User: The target is a bacterial phosphoribosyl-ATP pyrophosphatase.

Target sequence: MNNEQSLAFLSKLEKVIQDRLQNPSEESYTSKIAQKGVNKVAQKVGEEAVETVIEAVNGTEELLKEEAADLIYHLLLLLNYKGLELKDIVKVLEKRHS

Starting antibody Fv, numbered sequentially along each chain: VH: QVQLVESGGGVVQPGRSLRLSCAASGFTFSRSDMHWVRQTPDRGLEWVAIIKYEGNRTFYADSVKGRFTISRDNYKNTLYLQMNSLRAEDTAVYFCARYLLGPGIGPGMDYWGQGTLVTVSS VL: DIQMTQSPSTLSASVGDRVTITCRASQSVLRRLAWYQQKPGKAPKLLIYKADDLATGVPSRFSGSGSGTEFTLTISGLQPDDFVTYYCLQYRNLYTFGQGTKVEIK

Predicted complex (target, then binder):
């Protein structure tokens, strides 16, 4: 998978998250965590961030990739729960770079 | 529908070999990490081996290292366990399994076969 | 290798009871801890993963907690089908099951 395809998957993942927030299902992890409220979603972000740091410092490449993936997922969920999207964050980064 | 069906179990003498198979259907086998897990009434569940989809990397429990080899055929959607130098303590029901233990876009579930019995006795 | 110690080995309870099962790891597994249920003659069924996330189709009376080296499975309001065996599994460094806890009717 090239970089363009990898980055495009983040947009697809965000659309799946948005769908799960609008059309809840008891079979969906996204729906279950979101139904528990913003405090639980925020807790998940913090937990995955700490686990990413631990695996980076004292873990393996494989576990670091898994925890970083979990962190990215939950950050997207938190943003969308609050009515924001990945593009809003990218705009902040773009402004800082220019 | 996901199905995992083990075969190849039987009774063998210590020191002999046996090859287990696990036929998979209902999911993209070639992009799945696959496991063997065994169970006895006395010792419960014991993880045996994993084969990762990327690079066919393999890892084993210490109890079977050097004696067992996990392998896969992605064209036949089949997982294998070659068991050499069998011992009485290898007597167990052997399951193949596909774990999905992460959060995110997956369903938060795993899949197990029904198991195949291996009996190692003289 | 990470050793998993599960307690108790056997637990006697009545329908409607609240019970807890504990699993201890010899070193930190962070939150990479799962709980399985196994009915006699059946393959194990995933209940909880990542320490506290319910698997698909699992009733809310099951809950998990813990991180690092100590974890609990709690069953609130035991049902007749819950009198079976439970295993923990660490999946941070390879895979290690606990020895199991049989929940028996009092």
């Amino acid at each position: 998978m090239n970089n363009e395809q990898s980055l495009a998957f983040l947009s697809k993942l965000e659309k799946v998250i948005q769908d799960r927030l609008q059309n809840p299902s008891e079979e969906s992890y996204t729906s279950k965590i979101a139904q528990k409220g913003v405090n639980k979603v925020a807790q998940k972000v913090g937990e995955e961030a700490v686990e990413t740091v631990i695996e980076a410092v004292n873990g393996t490449e494989e576990l670091l990739k898994e925890e970083a993936a979990d962190l990215i997922y939950h950050l997207l969920l938190l943003l969308n729960y609050k009515g924001l999207e990945l593009k809003d964050i990218v705009k902040v980064l773009e402004k800082r770079h220019s | 529908q996901v199905q995992l069906v083990e075969s190849g179990g039987g009774v063998v003498q210590p020191g002999r070999s046996l090859r287990l198979s696990c036929a998979a259907s209902g999911f993209t086998f070639s992009r799945s990490d696959m496991h063997w897990v065994r169970q006895t009434p006395d010792r419960g569940l014991e993880w045996v081996a994993i084969i990762k989809y990327e690079g066919n990397r393999t890892f084993y429990a210490d109890s079977v290292k050097g004696r067992f080899t996990i392998s896969r055929d992605n064209y036949k959607n089949t997982l294998y366990l070659q068991m050499n130098s069998l011992r009485a303590e290898d007597t167990a029901v052997y399951f193949c399994a596909r774990y999905l233990l992460g959060p995110g876009i997956g369903p938060g579930m795993d899949y197990w076969g029904q198991g195949t019995l291996v009996t190692v006795s003289s | 290798d990470i050793q998993m110690t599960q307690s108790p080995s056997t637990l006697s309870a009545s329908v409607g009871d609240r019970v807890t099962i504990t699993c201890r790891a010899s070193q930190s597994v962070l939150r990479r801890l799962a709980w399985y249920q196994q009915k006699p003659g059946k393959a194990p069924k995933l209940l909880i993963y990542k320490a506290d996330d319910l698997a698909t189709g699992v009733p809310s009376r099951f809950s998990g907690s813990g991180s690092g080296t100590e974890f609990t499975l709690t069953i609130s309001g035991l049902q007749p089908d819950d009198f079976v065996t439970y295993y923990c599994l660490q999946y941070r460094n390879l895979y290690t099951f606990g020895q199991g806890t049989k929940v028996e009717i009092k």

Every effect on binding is judged from computed structures of the complex and their scores, not from measurements. What does heavy I105V/light D53N do?

Expert: Predicted binding is far weaker, so the start remains the incumbent. There, heavy Ile105 rests against target Leu13, while light Asp53 touches target Tyr29 and forms a salt bridge with Lys44. Valine is shorter and asparagine uncharged, but the variant cannot be placed reliably, and neither swap can be singled out.

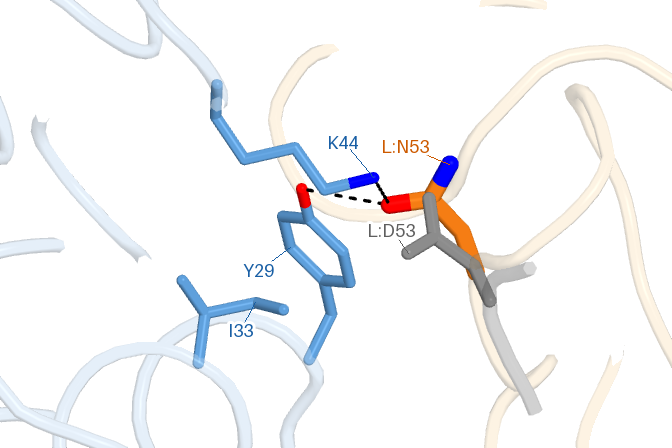
Light D53N is shown with the old side chain in gray, the new in orange, and target Tyr29, Ile33 and Lys44 in blue. Throughout, dashed lines are the polar contacts of just the one model drawn; the discussion ignores those that don't recur across predictions.

User: What about light R31K/R92K?

Expert: It comes out far behind in the prediction and is dropped. Light Arg31 pairs with target Glu47 and Glu51, and light Arg92 with Glu55. The lysines keep the charge, yet no dependable binding position emerges. This acidic helix may need arginine's broader hydrogen-bonding group at one or both sites.

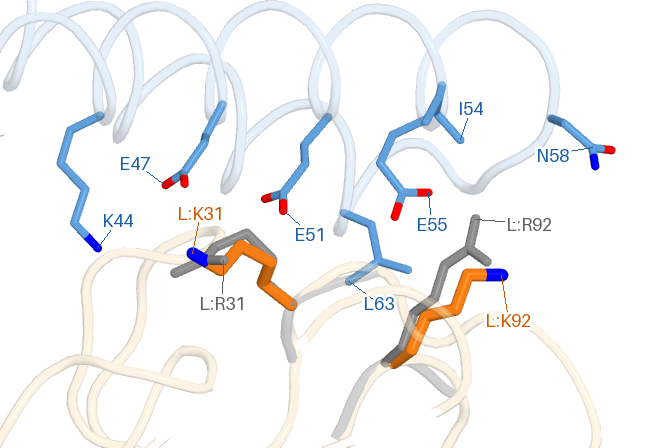
Light R31K/R92K is overlaid on the earlier pose, near target Glu47, Glu51 and Glu55.

User: And heavy P103I/light L30R?

Expert: Predicted binding is stronger, making this the incumbent. Light Leu30 lies against target Glu51, Ile54 and Glu55. Arginine keeps the first two contacts and adds a salt bridge to Glu51, which light Lys50 gives up. Heavy Pro103 touches target Tyr29, Asp70 and His74, whereas isoleucine finds no consistent partner here. The added charge plausibly suits the acidic helix, though it is not tested alone.

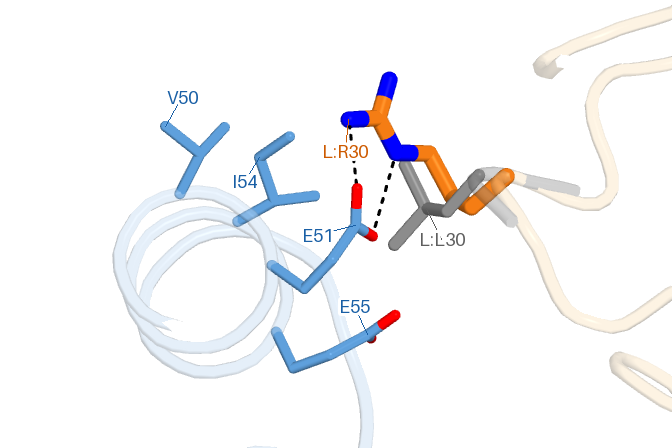
Light L30R appears with target Glu51, Ile54 and Glu55.

User: How does heavy G104P/light T56L fare?

Expert: It is superior by the score, and both swaps carry forward. In the third heavy-chain binding loop, Gly104 only grazes target Tyr29 and Tyr73, while proline settles against both. Light position 56 touches target Glu27 either way, and light Asp53 loses contact with Tyr29. Proline may help by stiffening the loop and offering the aromatic rings a nonpolar surface, but leucine could also contribute.

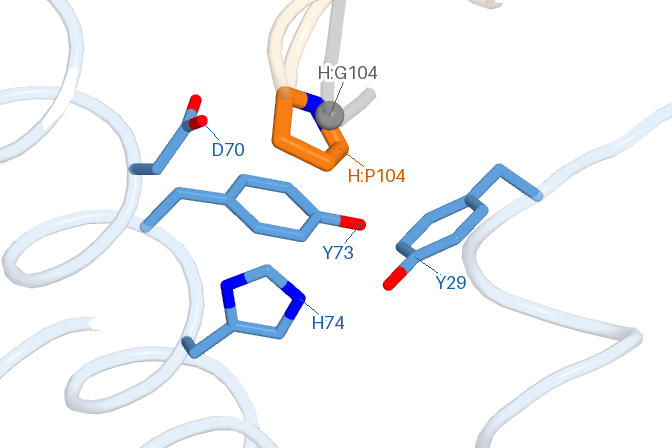
Heavy G104P is drawn with target Tyr29, Asp70, Tyr73 and His74.

User: What happens with light R31K/R92T?

Expert: The predicted effect is strongly negative, so the incumbent stays. Light Lys31 loses arginine's salt bridge to target Glu47 and hardly reaches Glu51. Light Thr92 loses the bridge to target Glu55 and only brushes Leu63. The antibody shifts, with light Arg30 switching its bridge from target Glu51 to Glu55 and hydrogen-bonding to the Asn58 backbone. That apparently cannot replace the lost pairings.

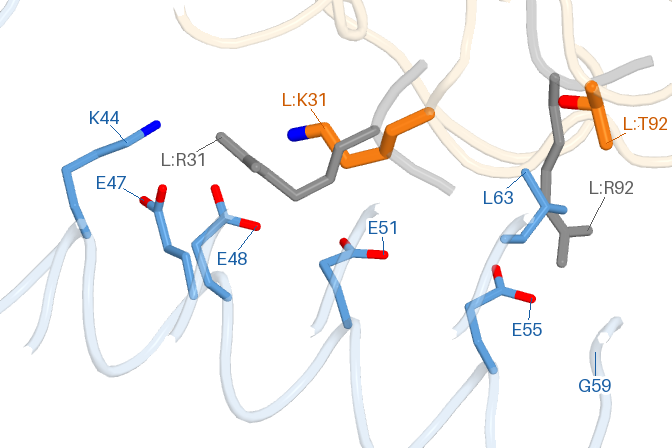
Light R31K/R92T is shown with target Glu47, Glu51, Glu55 and Leu63.

User: And light R30G/Y49Q/L56I?

Expert: By the model, this variant is less likely to bind, and it is set aside. Glycine removes light Arg30's contacts with target Glu51 and Ile54, including the salt bridge. The framework swap at light 49 loses a faint touch on target Tyr29, while light Ile56 still meets Glu27. Losing arginine seems the likeliest cost, although the swaps are not separated.

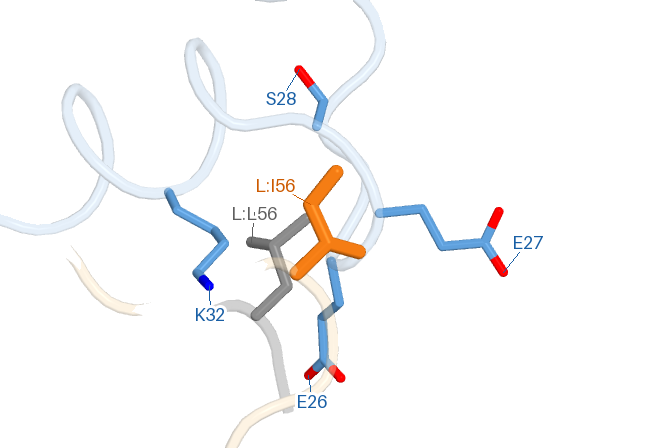
Light L56I appears beside target Glu26, Glu27, Ser28 and Lys32.

User: What does light K50S/L54Y do?

Expert: It is far inferior by the score and is not kept. Light Lys50 bridges to target Glu48, Glu67 and Asp70, and light Leu54 has a backbone hydrogen bond with target Lys32. The variant has no trustworthy placement. Short, neutral serine probably leaves the acidic cluster without a countercharge, though tyrosine's bulk could also interfere.

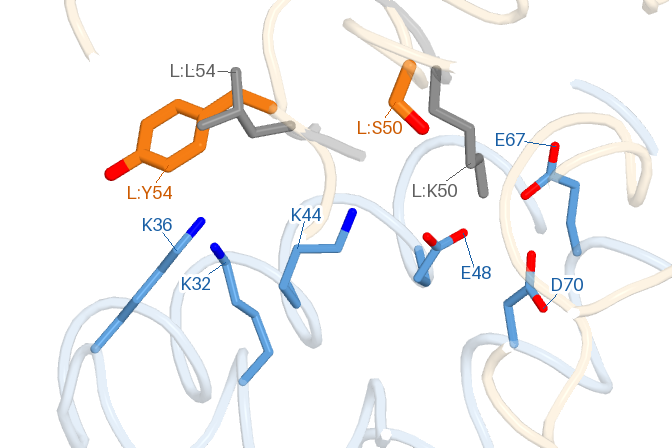
Light K50S/L54Y is drawn with target Lys32, Glu48, Glu67 and Asp70.

User: How about heavy I103Y/heavy I105R/light R30M?

Expert: Predicted binding is weaker, leaving the incumbent in place. In that design, heavy Ile103 now nestles against target Phe9, Leu13 and Tyr73, whereas tyrosine holds no lasting contact. Heavy Ile105 touches target Glu66 and Asp70, with a backbone hydrogen bond to the latter. Arginine there bridges to target Glu48 and Asp70 but approaches the positive Lys44. Light Met30 keeps packing but loses the bridge to target Glu51.

Light Arg31, Lys50 and Asp52 also gain salt bridges, so added ion pairs do not guarantee improvement. Lost nonpolar packing or charge repulsion may outweigh them.

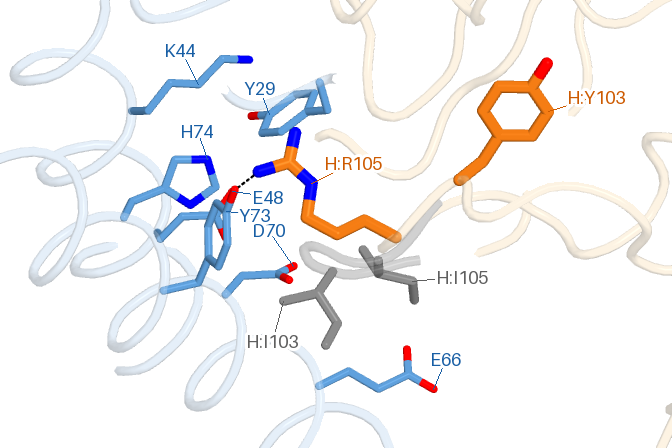
Heavy I103Y/I105R is shown with target Lys44, Glu48, Asp70 and Tyr73.

User: And heavy I103P/P104T?

Expert: Predicted binding is about unchanged, and the incumbent stands. Heavy Pro103 trades target Phe9 and Leu13 for Tyr29, Asp70 and His74, keeping Tyr73. Heavy Thr104 gives up proline's packing and merely skims Tyr29. Elsewhere, heavy Ile105 gains target Val16 and light Leu56 gains Ser28, so gains and losses may cancel.

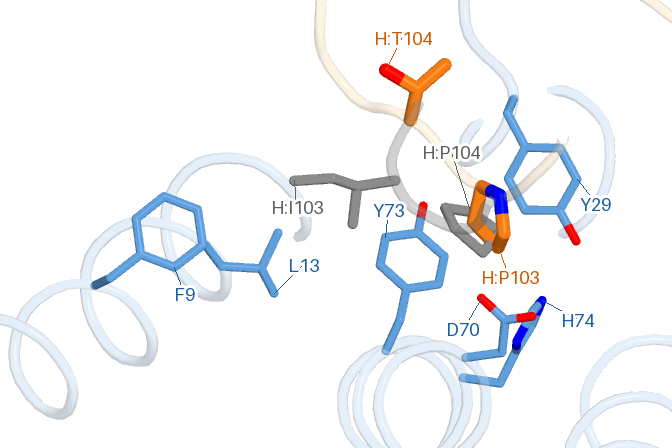
Heavy I103P/P104T appears with target Phe9, Leu13, Tyr29 and Tyr73.

User: What about light R30E/R32Y?

Expert: The model makes this variant much less likely to bind, and it is discarded. Light Arg30 pairs with target Glu51, while light Arg32 pairs with Glu66 and Glu67 and leans on Leu63. No convincing arrangement is found after the swaps. Reversing one charge and removing another presumably spoils the match to this acidic surface.

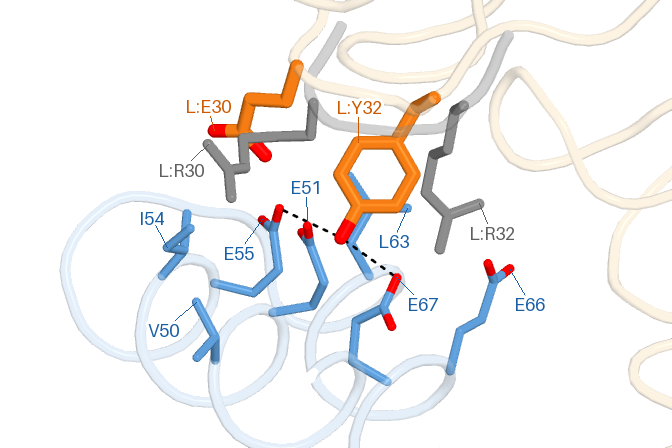
Light R30E/R32Y is drawn with target Glu51, Leu63, Glu66 and Glu67.

User: What comes of heavy P104T/light A55S?

Expert: It comes out roughly level in the prediction, so neither swap is adopted. Heavy Thr104 loses proline's contacts with target Tyr29 and Tyr73, and light 55 grazes target Lys32 as either residue. The contacts do not explain the tie, which cautions against treating proline's packing as essential.

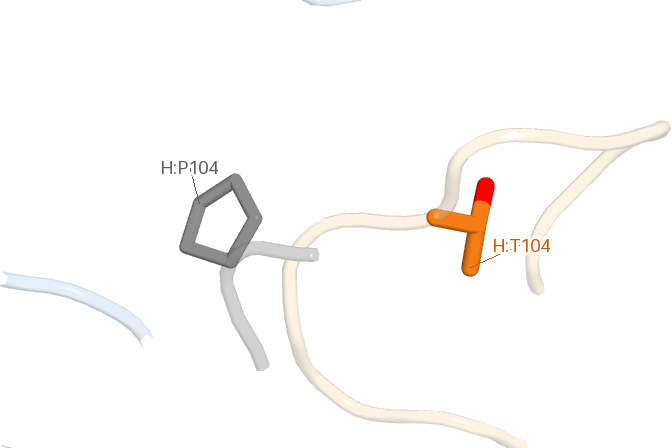
Heavy P104T is shown with the old binder laid onto the new pose and no target residue near enough to draw.

User: And heavy R57V/light R31K/light R32H?

Expert: Predicted binding is much weaker, and the incumbent holds. Heavy Val57 loses a marginal contact with target Glu62, and light Lys31 again lacks the bridge to Glu47. Light His32 still touches target Leu63 but replaces the bridges to Glu66 and Glu67 with a hydrogen bond to Glu67. Heavy Asp33 also ends up near the like-charged target Glu62. Poorer charge pairing is a reasonable explanation, with no single swap isolated.

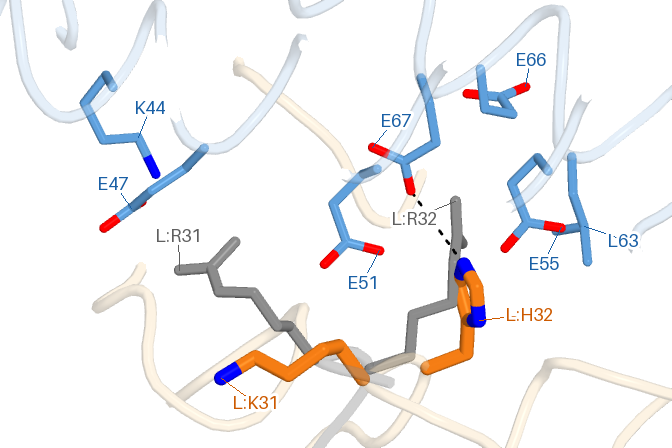
Light R31K/R32H appears with target Glu47, Glu51, Glu66 and Glu67.

User: How does heavy Y99L/heavy L100F/light D53N do?

Expert: It comes out ahead in the prediction and becomes the incumbent. Neither heavy position touches the target consistently, before or after, so any effect there may come through loop shape. Light Asn53 replaces aspartate's salt bridge to target Lys44 with a hydrogen bond, while light Asp52 gains a bridge to that lysine.

Shedding negative charge may suit this acidic target. However, light D53N scores far worse alongside heavy I105V in the starting design, so the accompanying residues appear to matter.

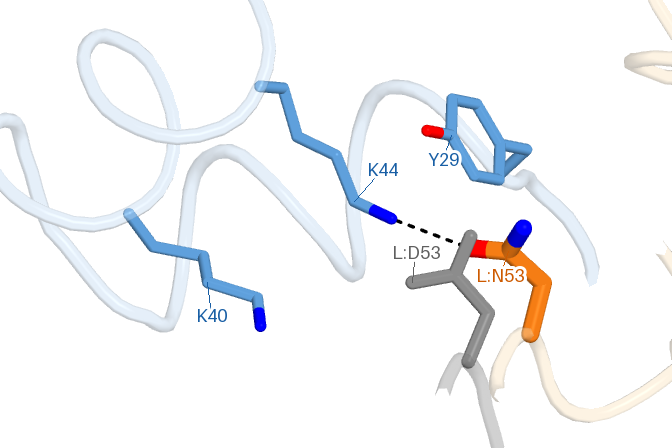
Light D53N is drawn with target Tyr29, Lys40 and Lys44.

User: What about heavy P104G/heavy P107E/light L56T?

Expert: The predicted effect is large and negative, so nothing carries forward. In the incumbent, heavy Pro104 meets target Tyr29, light Leu56 meets Glu27 and Ser28, and heavy Pro107 has no regular partner. The variant's placement is too uncertain to read. Removing both prolines may loosen the loop, and glutamate may be repelled by the target's acids.

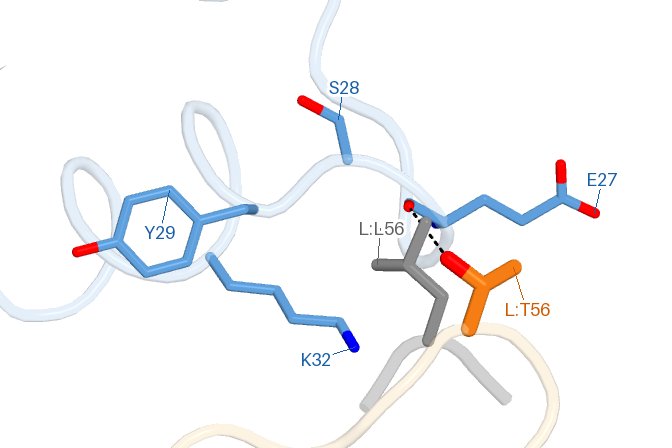
Light L56T is shown near target Glu27, Ser28, Tyr29 and Lys32.

User: And heavy R57K/M109A?

Expert: It is about equal by the score, and the incumbent is retained. Heavy Lys57 loses only arginine's glancing contact with target Glu62, and heavy 109 engages the target steadily in neither form. That fits minor roles at the interface.

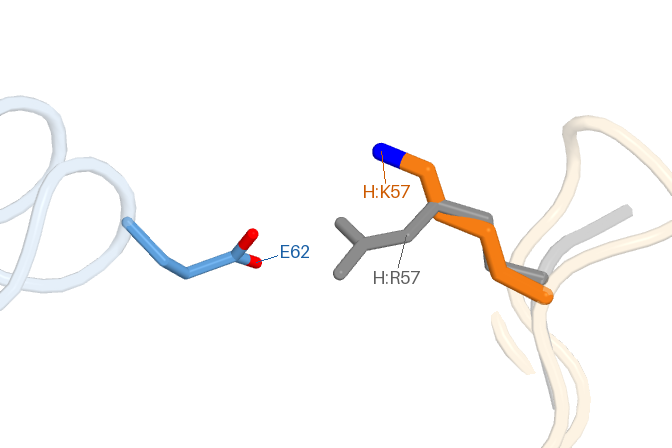
Heavy R57K appears with target Glu62.

User: Which design is best overall, and what does this target want?

Expert: The best carries heavy Y99L/L100F/P103I/G104P and light L30R/D53N/T56L. Its predicted binding is far stronger than the start's, with moderate confidence in the modelled interface.

Its sequence: VH: QVQLVESGGGVVQPGRSLRLSCAASGFTFSRSDMHWVRQTPDRGLEWVAIIKYEGNRTFYADSVKGRFTISRDNYKNTLYLQMNSLRAEDTAVYFCARLFLGIPIGPGMDYWGQGTLVTVSS VL: DIQMTQSPSTLSASVGDRVTITCRASQSVRRRLAWYQQKPGKAPKLLIYKADNLALGVPSRFSGSGSGTEFTLTISGLQPDDFVTYYCLQYRNLYTFGQGTKVEIK

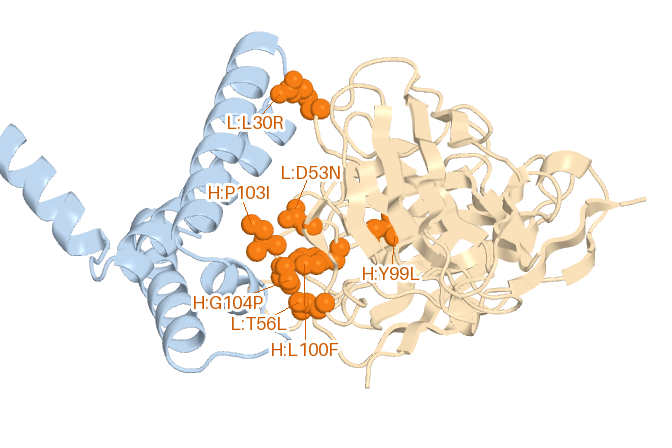
The whole final complex shows the target in pale blue, the binder in pale orange, and side chains changed from the start as orange spheres.

Above all, the predictions favor positive light-chain residues facing the target's acidic helices. Light Arg30 pairs with target Glu51, Arg31 with Glu47, Arg32 with Glu67, and Arg92 with Glu55, while light Lys50 serves target Glu48, Glu67 and Asp70. Heavy Lys52 adds a bridge to target Glu62. The target's positive Lys44 takes acidic or polar partners, light Asp52 and Asn53.

They also favor aliphatic side chains at heavy 103 and 105, against the patch around target Leu13, Tyr29, Tyr73 and His74. Light Leu56 covers target Glu27 and Ser28, and heavy Pro104 touches Tyr29, though threonine appears tolerated there.

The predictions argue against removing or reversing the light chain's positive charges, assuming lysine can replace its arginines, or putting bulky polar or charged residues at heavy 103, 105 and 107. Because every variant combines swaps, these patterns are better supported than the role of any one residue.